A minibinder against the flagellar biosynthesis repressor FlbT from Fodinicurvata

Target sequence: MGLILKLKKGEHLIVNGALIRFETASKIVLKTKSAVMHDRQIMRPEEVTTPGARIYFAIQNAYMAEEGESATYVEQARARIVDFRQASGLSTVHETLDHITGFLENTDYFQALQLTRQLLEFEAALLDMADAGTPTDLDIQDEFQAEESAELEKVQ

Starting binder: DMLAEAVRYAEFMNAIGPRSPAELAFLAKFVIRLARRVAKNPEDAREAKRLYRAFKKAKGDRDAQRRYIQQMMEILERSYEEAQQ

Structure prediction before any mutation:
């Protein structure tokens, strides 16, 4: 029995570091244990909006890099991890960052990516907490919608 | 606790200097939401909103956008300190 994956035309999959694009909608079975990243787990450059995303993207590049090219991306990821660690006062975040670093030292980029998603979730939680609050925060959401409409008009 | 962490994180993002329009937009959004959440002074909340609108109007002028973010950060930091009293 194996892992069944359904992919749409144009979707990507990373299996054991190999990037695969599906030219036709496909159903596949991975019959042996494999490191798998689905299309929506593959970060695009325009999605790099946060310090955690910088870490994720650097490790993703190391993961997909040809032999001998990963060191530069690992160095970038390490620098971003140090920056992130200094920004957080939470021991659980520090532990997560230390574990990611350990995976990078062992060239286990897949596990490093899996763990880095926890940083992305942490950032999302901070943003959600910033939105949460009094009725004034609800008014902010309405204003953002109005400002988006006004901004589109200015593009005219 | 999480509020303190969020403020520290905003300061971190500002200090390292966002480089892309997407990073600038994220930081500005994060800072304005925090500033309005913690502001006890109605004038600070109103000024933070004015600065955010100015930030959005300055699309394409990164130096102006960074200046507006810095001003919003000052309001956030002052408002957070007041909220701790």
């Amino acid at each position: 029995m194996g892992l069944i994956l359904k992919l749409k035309k144009g979707e990507h999959l990373i299996v054991n570091g190999a990037l695969i694009r599906f030219e036709t909608a496909s159903k596949i079975v991975l019959k042996t244990k494999s490191a798998v990243m689905h299309d929506r787990q593959i970060m695009r450059p325009e999605e790099v909006t946060t310090p955690g995303a910088r870490i994720y993207f650097a490790i993703q590049n190391a993961y997909m890099a040809e032999e001998g090219e990963s060191a530069t991306y690992v160095e970038q990821a390490r620098a971003r991890i140090v920056d992130f660690r200094q920004a957080s006062g939470l021991s659980t975040v520090h532990e997560t960052l230390d574990h990611i670093t350990g995976f990078l030292e062992n060239t286990d980029y897949f596990q490093a990516l899996q763990l880095t998603r926890q940083l992305l979730e942490f950032e999302a939680a901070l943003l959600d907490m910033a939105d949460a609050g009094t009725p004034t925060d609800l008014d902010i959401q309405d204003e953002f919608q109005a400002e988006e409409s006004a901004e589109l008009e200015k593009v005219q | 606790d999480m509020l303190a962490e969020a403020v520290r994180y905003a300061e971190f993002m500002n200090a390292i200097g966002p480089r892309s329009p997407a990073e600038l937009a994220f930081l500005a959004k994060f800072v304005i939401r925090l500033a309005r959440r913690v502001a006890k002074n109605p004038e600070d909340a109103r000024e933070a909103k004015r600065l955010y609108r100015a930030f959005k109007k300055a699309k394409g002028d990164r130096d102006a956008q960074r200046r507006y973010i810095q001003q919003m950060m000052e309001i956030l930091e002052r408002s957070y300190e007041e909220a701790q009293q």

Every structure and effect described here is a prediction, and none comes from a binding experiment.

Candidate 1. F30Y ranks higher than the starting design and becomes the running best. In the binder's second helix, the phenylalanine lies against target residues L126, L127 and A130, and the tyrosine covers the same mostly nonpolar patch. Its hydroxyl finds no hydrogen-bond partner on the target, so the contacts do not explain the gain.

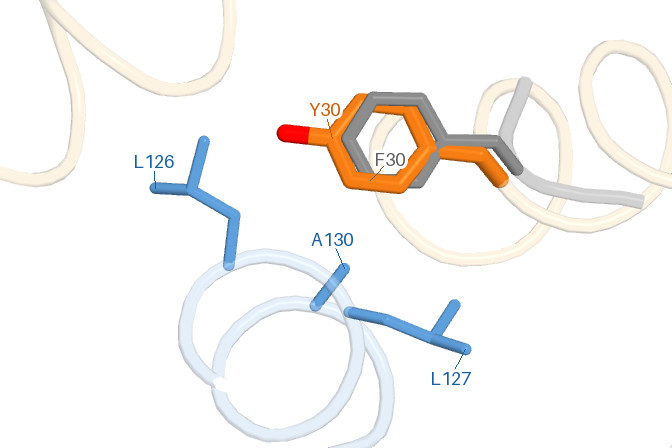
F30Y beside target residues L126, L127 and A130, with the old side chain gray, the new one orange and the target's residues blue. The close-ups each come from a single predicted structure, whose polar contacts are dashed; the text follows the consensus of the predictions, so the two can differ.

Candidate 2. A45L is predicted to bind worse than the running best and is dropped. Neither side chain at this third-helix position holds a contact with the target. Elsewhere, binder E5 loses its hydrogen bond to the backbone of target G89. The bulkier leucine may disturb how the binder's helices fit together, though the contacts offer no direct cause.

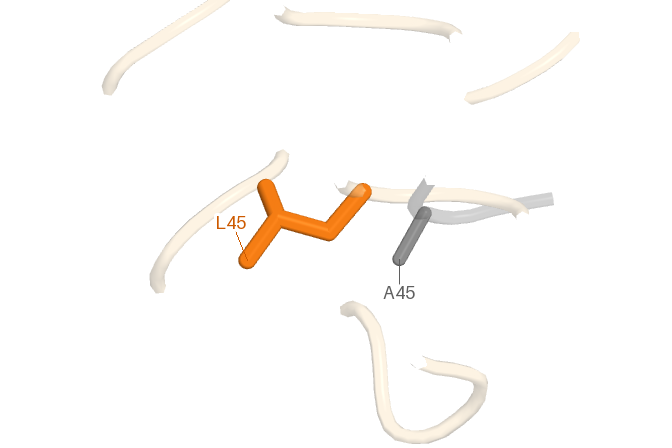
A45L, with no target residue near enough to be drawn.

Candidate 3. M13F ranks higher and joins F30Y in the running best. The first-helix methionine reaches only target P51, whereas the phenylalanine spreads across T49, T50 and P51. Binder I16 also picks up a contact with target D83. A broad, rigid ring probably covers the proline and neighboring threonines more fully than a thin, flexible chain can.

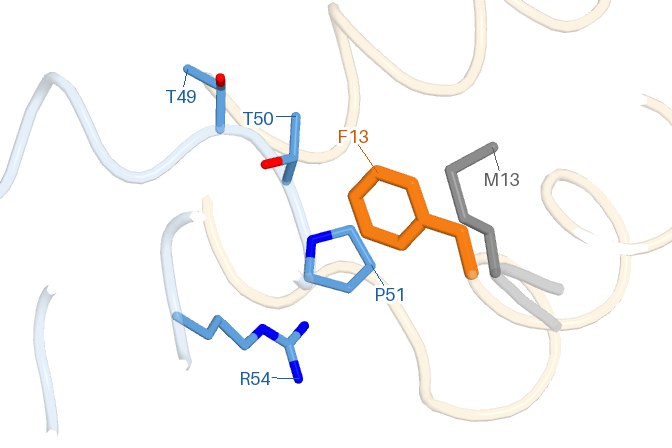
M13F with target residues T49, T50, P51 and R54.

Candidate 4. With F12W, predicted binding is much weaker, and the change is discarded. The tryptophan keeps this first-helix position's contacts with target P51, D83, F84 and A87 and adds a hydrogen bond to the D83 backbone. Binder R37 gains target A130, but binder I16 and F26 lose target D83 and L127, respectively. The fused rings may be too bulky here, shifting the surrounding interface.

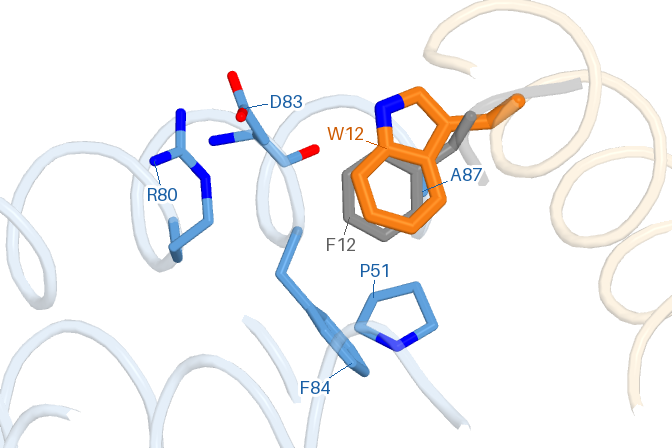
F12W among target residues P51, R80, D83, F84 and A87.

Candidate 5. K29L ranks level with the running best and is not kept. The second-helix lysine has no lasting hold on the target, while the leucine meets F144 in the target's acidic tail. Binder R33 gains target L127, and binder R53 forms a salt bridge with target D139. Contacts with the tail may be worth little if that region is mobile.

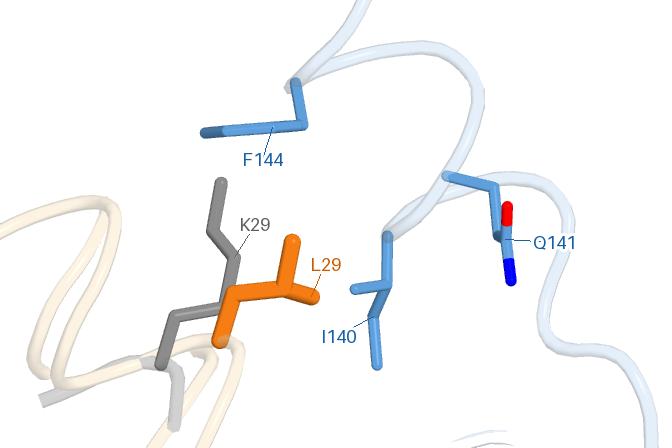
K29L near target residues I140, Q141 and F144.

Candidate 6. K29D leaves predicted binding essentially unchanged, so the lysine stays. The aspartate only grazes target L127. With positive, nonpolar and negative side chains all faring alike, binder position 29 seems to lie outside the part of the interface that matters.

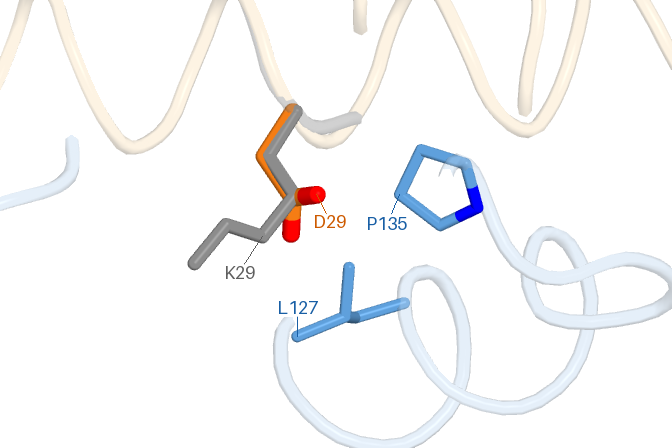
K29D with target residues L127 and P135, the old binder superimposed on the new pose.

Candidate 7. R19E ranks neither higher nor lower and is set aside. In the loop after the binder's first helix, the arginine rests against target R54, bringing positive charges together. The glutamate removes that pairing but hardly reaches R54 and forms no salt bridge. Binder I16 loses target D83, and binder F26 loses target T49. Any relief from repulsion may be offset by lost packing.

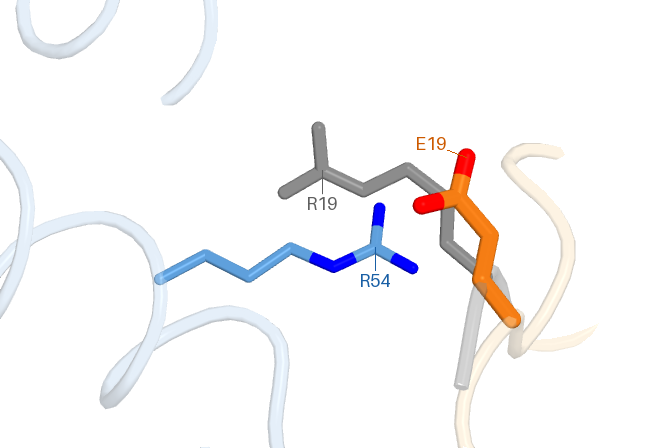
R19E next to target residue R54.

Candidate 8. E23G ranks far lower, and the glutamate is retained. Early in the second helix, it lies against target T49 and forms a salt bridge with target R54, while glycine keeps only a trace of the T49 contact. The backbone hydrogen bond from binder G17 to R54 goes too, as does binder I16's contact with target D83. The acid probably anchors this end of the interface, although glycine could also loosen the helix.

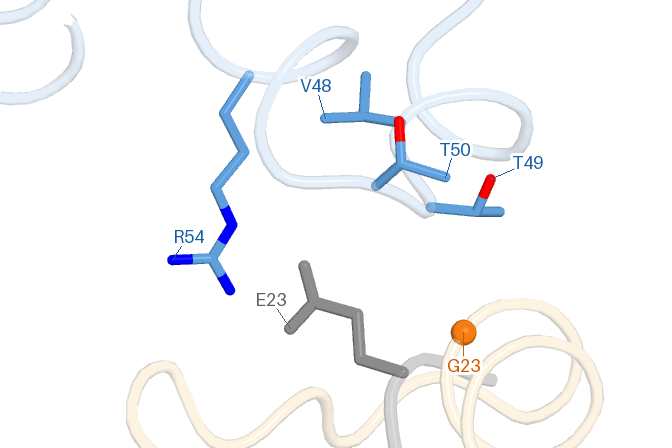
E23G with target residues V48, T49, T50 and R54.

Candidate 9. F12Y is predicted to bind about as well as the running best and is not adopted. The tyrosine preserves the contacts with target P51, D83, F84 and A87, adding hydrogen bonds to D83 and the R80 backbone. Binder R33 gains target L127, while binder I16 loses D83. A single ring appears to fit where tryptophan does not, and the new bonds may merely replace ones made with water.

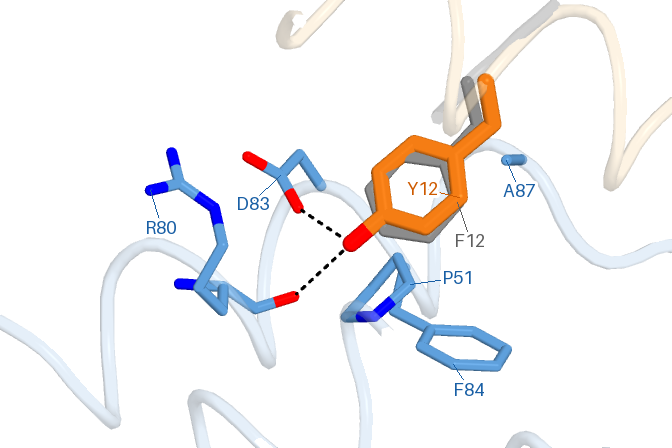
F12Y among target residues P51, R80, D83, F84 and A87.

Candidate 10. E5D is predicted to bind much worse and is rejected. Near the start of the first helix, the glutamate hydrogen-bonds to target S88 and the G89 backbone while lying against L90 and F122. Aspartate keeps only L90, and new contacts from binder M2 to target A125 and L126 do not compensate. The charge is the same, so the shorter side chain likely cannot reach its partners in the target loop.

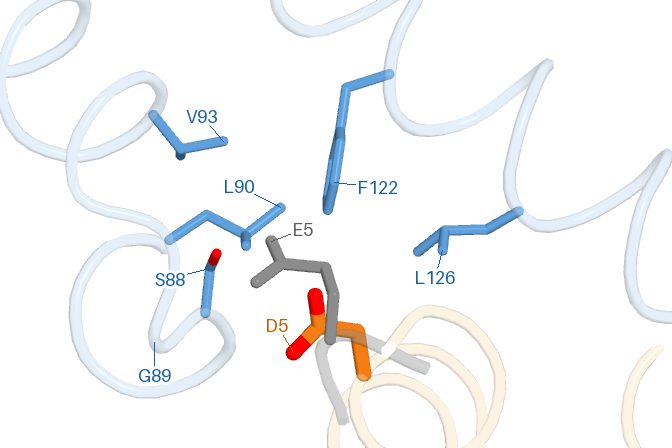
E5D with target residues S88, G89, L90, V93, F122 and L126.

Candidate 11. For E5P, predicted binding is far weaker, and E5 remains. Proline only brushes target L90 and L126, with no hydrogen bonds to S88 or G89. Binder R8 also loses its bond to the backbone of target A87, though binder M2 gains target L126 and M129. Proline may distort the helix, but what it shares with aspartate is the loss of the bonds to the target loop, the likelier common cause.

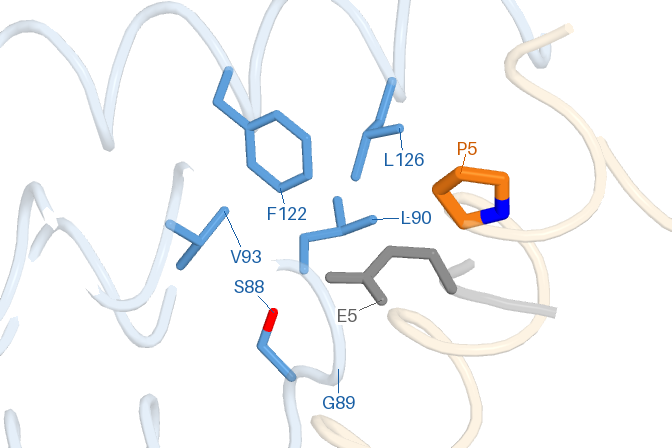
E5P with target residues S88, G89, L90, V93, F122 and L126.

Candidate 12. A6I makes no real difference to the ranking and is left out. The first-helix alanine skims target L126 and M129, whereas isoleucine sits against M129 and A130. Binder M2 and A22 gain contacts too. However, binder Y9 loses target P51, binder R33 loses its salt bridge with target D131, and binder R37 loses its packing against M129. The added bulk seems to trade one set of contacts for another.

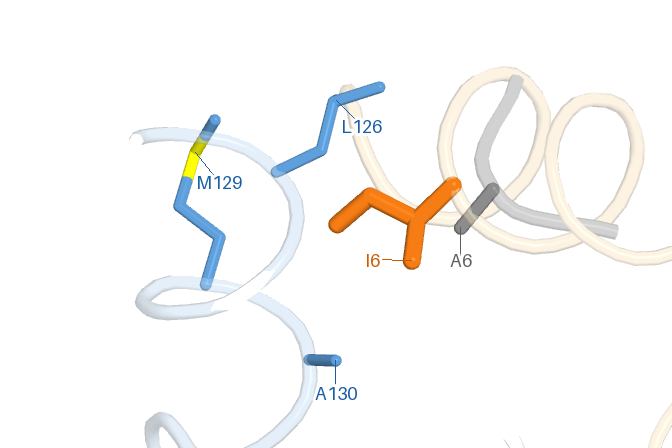
A6I beside target residues L126, M129 and A130.

Candidate 13. Y30L ranks alongside the running best, which keeps its tyrosine. Leucine holds target L127 but gives up L126 and A130. Among the changes nearby, binder R33 gains a hydrogen bond to the L127 backbone and binder M2 meets target M129, which may make up the difference. An aromatic ring thus seems dispensable here, and tyrosine's advantage over phenylalanine remains unexplained.

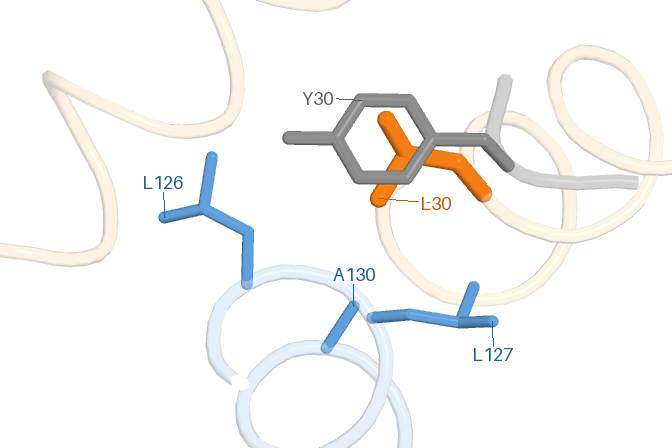
Y30L beside target residues L126, L127 and A130.

Candidate 14. With Y52H, predicted binding holds steady, and the change is not carried forward. The third-helix tyrosine rests on target F144, and the smaller, more polar histidine loses that contact. Binder I16 also loses target D83. As with K29L, touching F144 appears to count for little.

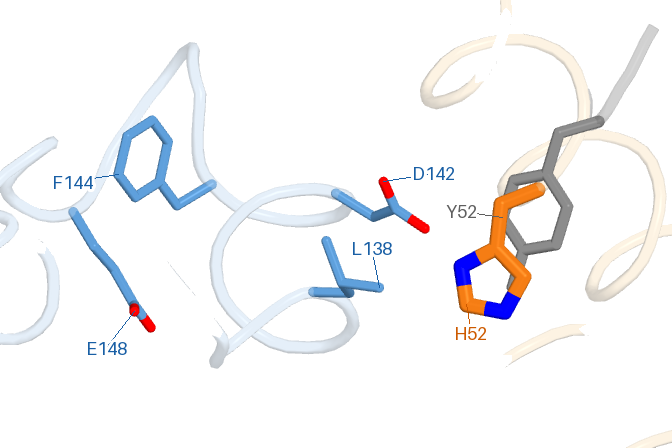
Y52H near target residues L138, D142, F144 and E148.

Candidate 15. R36E is predicted to bind neither better nor worse, so the arginine is kept. At this second-helix position, arginine has only a glancing contact with target F144, and glutamate lies against target T134 instead. Neither forms a salt bridge with the target, which may be why reversing the charge matters so little.

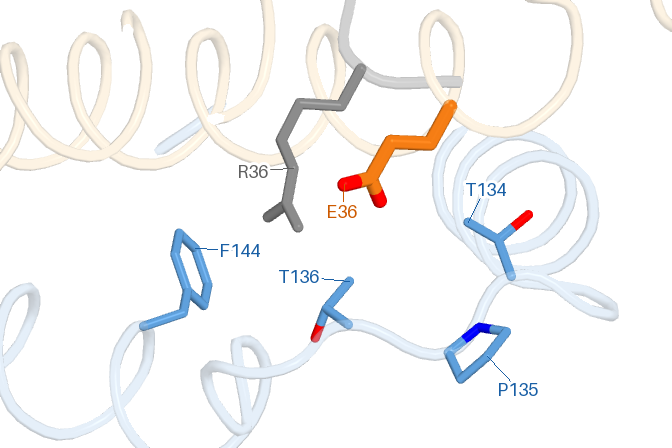
R36E near target residues T134, P135, T136 and F144.

Candidate 16. Y9R ranks much lower and is not taken up. The first-helix tyrosine nestles among target P51, F84, E123 and L126 and hydrogen-bonds to E123. Arginine keeps F84 and L126 and bonds to the F84 backbone, but loses P51 and, despite the opposite charge, E123. Binder Y30 loses target A130, and small gains elsewhere do not compensate. This largely nonpolar pocket probably suits a ring with a polar tip better than a flexible, charged chain.

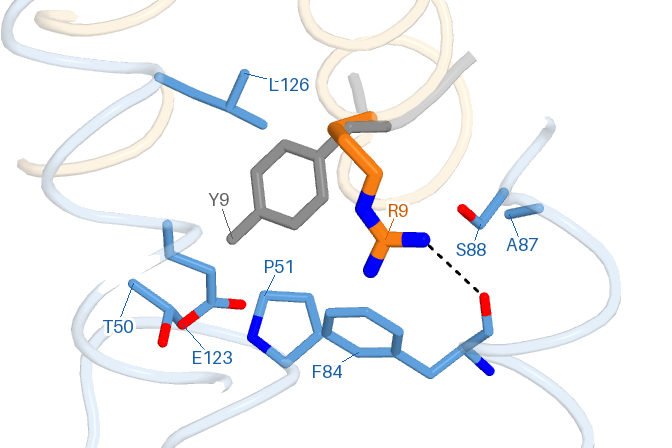
Y9R among target residues T50, P51, F84, A87, S88, E123 and L126.

Candidate 17. F12M ranks on a par with the running best, and the phenylalanine stays. Methionine reaches the same target residues, P51, D83, F84 and A87, and binder R8 gains packing against A87. Taken with the tyrosine and tryptophan results, this suggests a site that accepts moderately large hydrophobic side chains, aromatic or not, up to a size limit.

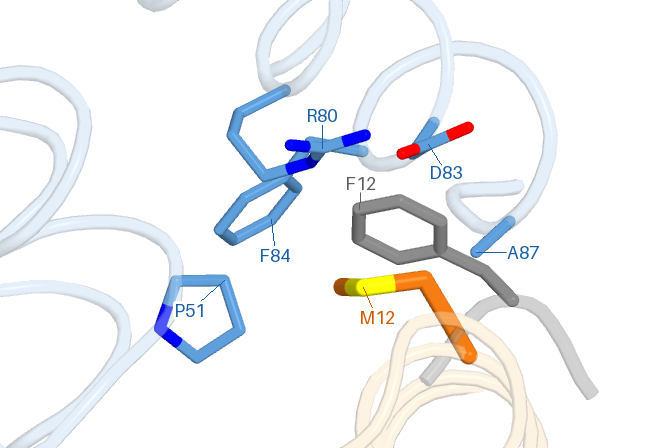
F12M among target residues P51, R80, D83, F84 and A87.

The best design overall is candidate 3, carrying M13F/F30Y. It ranks far higher than the starting binder, and its interface is predicted with confidence.

Final binder: DMLAEAVRYAEFFNAIGPRSPAELAFLAKYVIRLARRVAKNPEDAREAKRLYRAFKKAKGDRDAQRRYIQQMMEILERSYEEAQQ

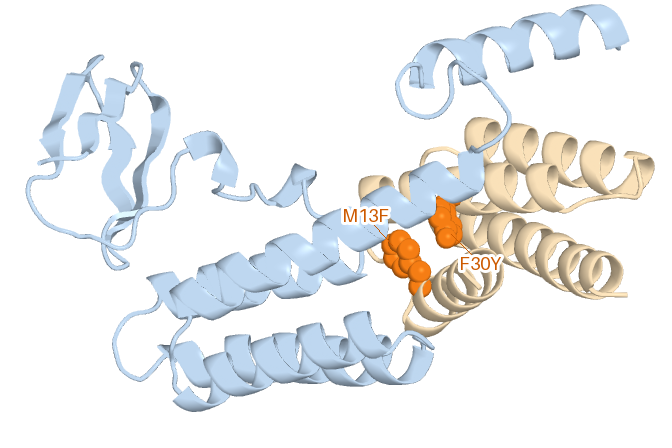
The final complex, with the target pale blue, the binder pale orange and the changed side chains, M13F/F30Y, as orange spheres.

The predictions favor a binder whose first two helices cover the target surface around P51, F84, L126 and L127, with a glutamate anchor at each end. Binder E5 appears to need its full length to bond with target S88 and G89, and binder E23 pairs with target R54. Between them, the favored side chains are tyrosine at binder position 9, bonded to target E123, and phenylalanine at 13, over target T49 to P51. Position 12 accepts phenylalanine, tyrosine or methionine, and position 30 does as well with leucine as with tyrosine. Binder F26, R33, L34 and R37 also line the interface but are never varied, so their needs are unknown.

The predictions argue against shortening or removing the glutamate anchors, and against arginine at binder position 9, tryptophan at 12 and leucine at 45. The changes tried at binder positions 6, 19, 29, 36 and 52 bring no gain. Extra hydrogen bonds from position 12 and contacts with the target's tail do not strengthen predicted binding, so the results favor preserving the anchors and a close fit around target P51 over simply adding contacts.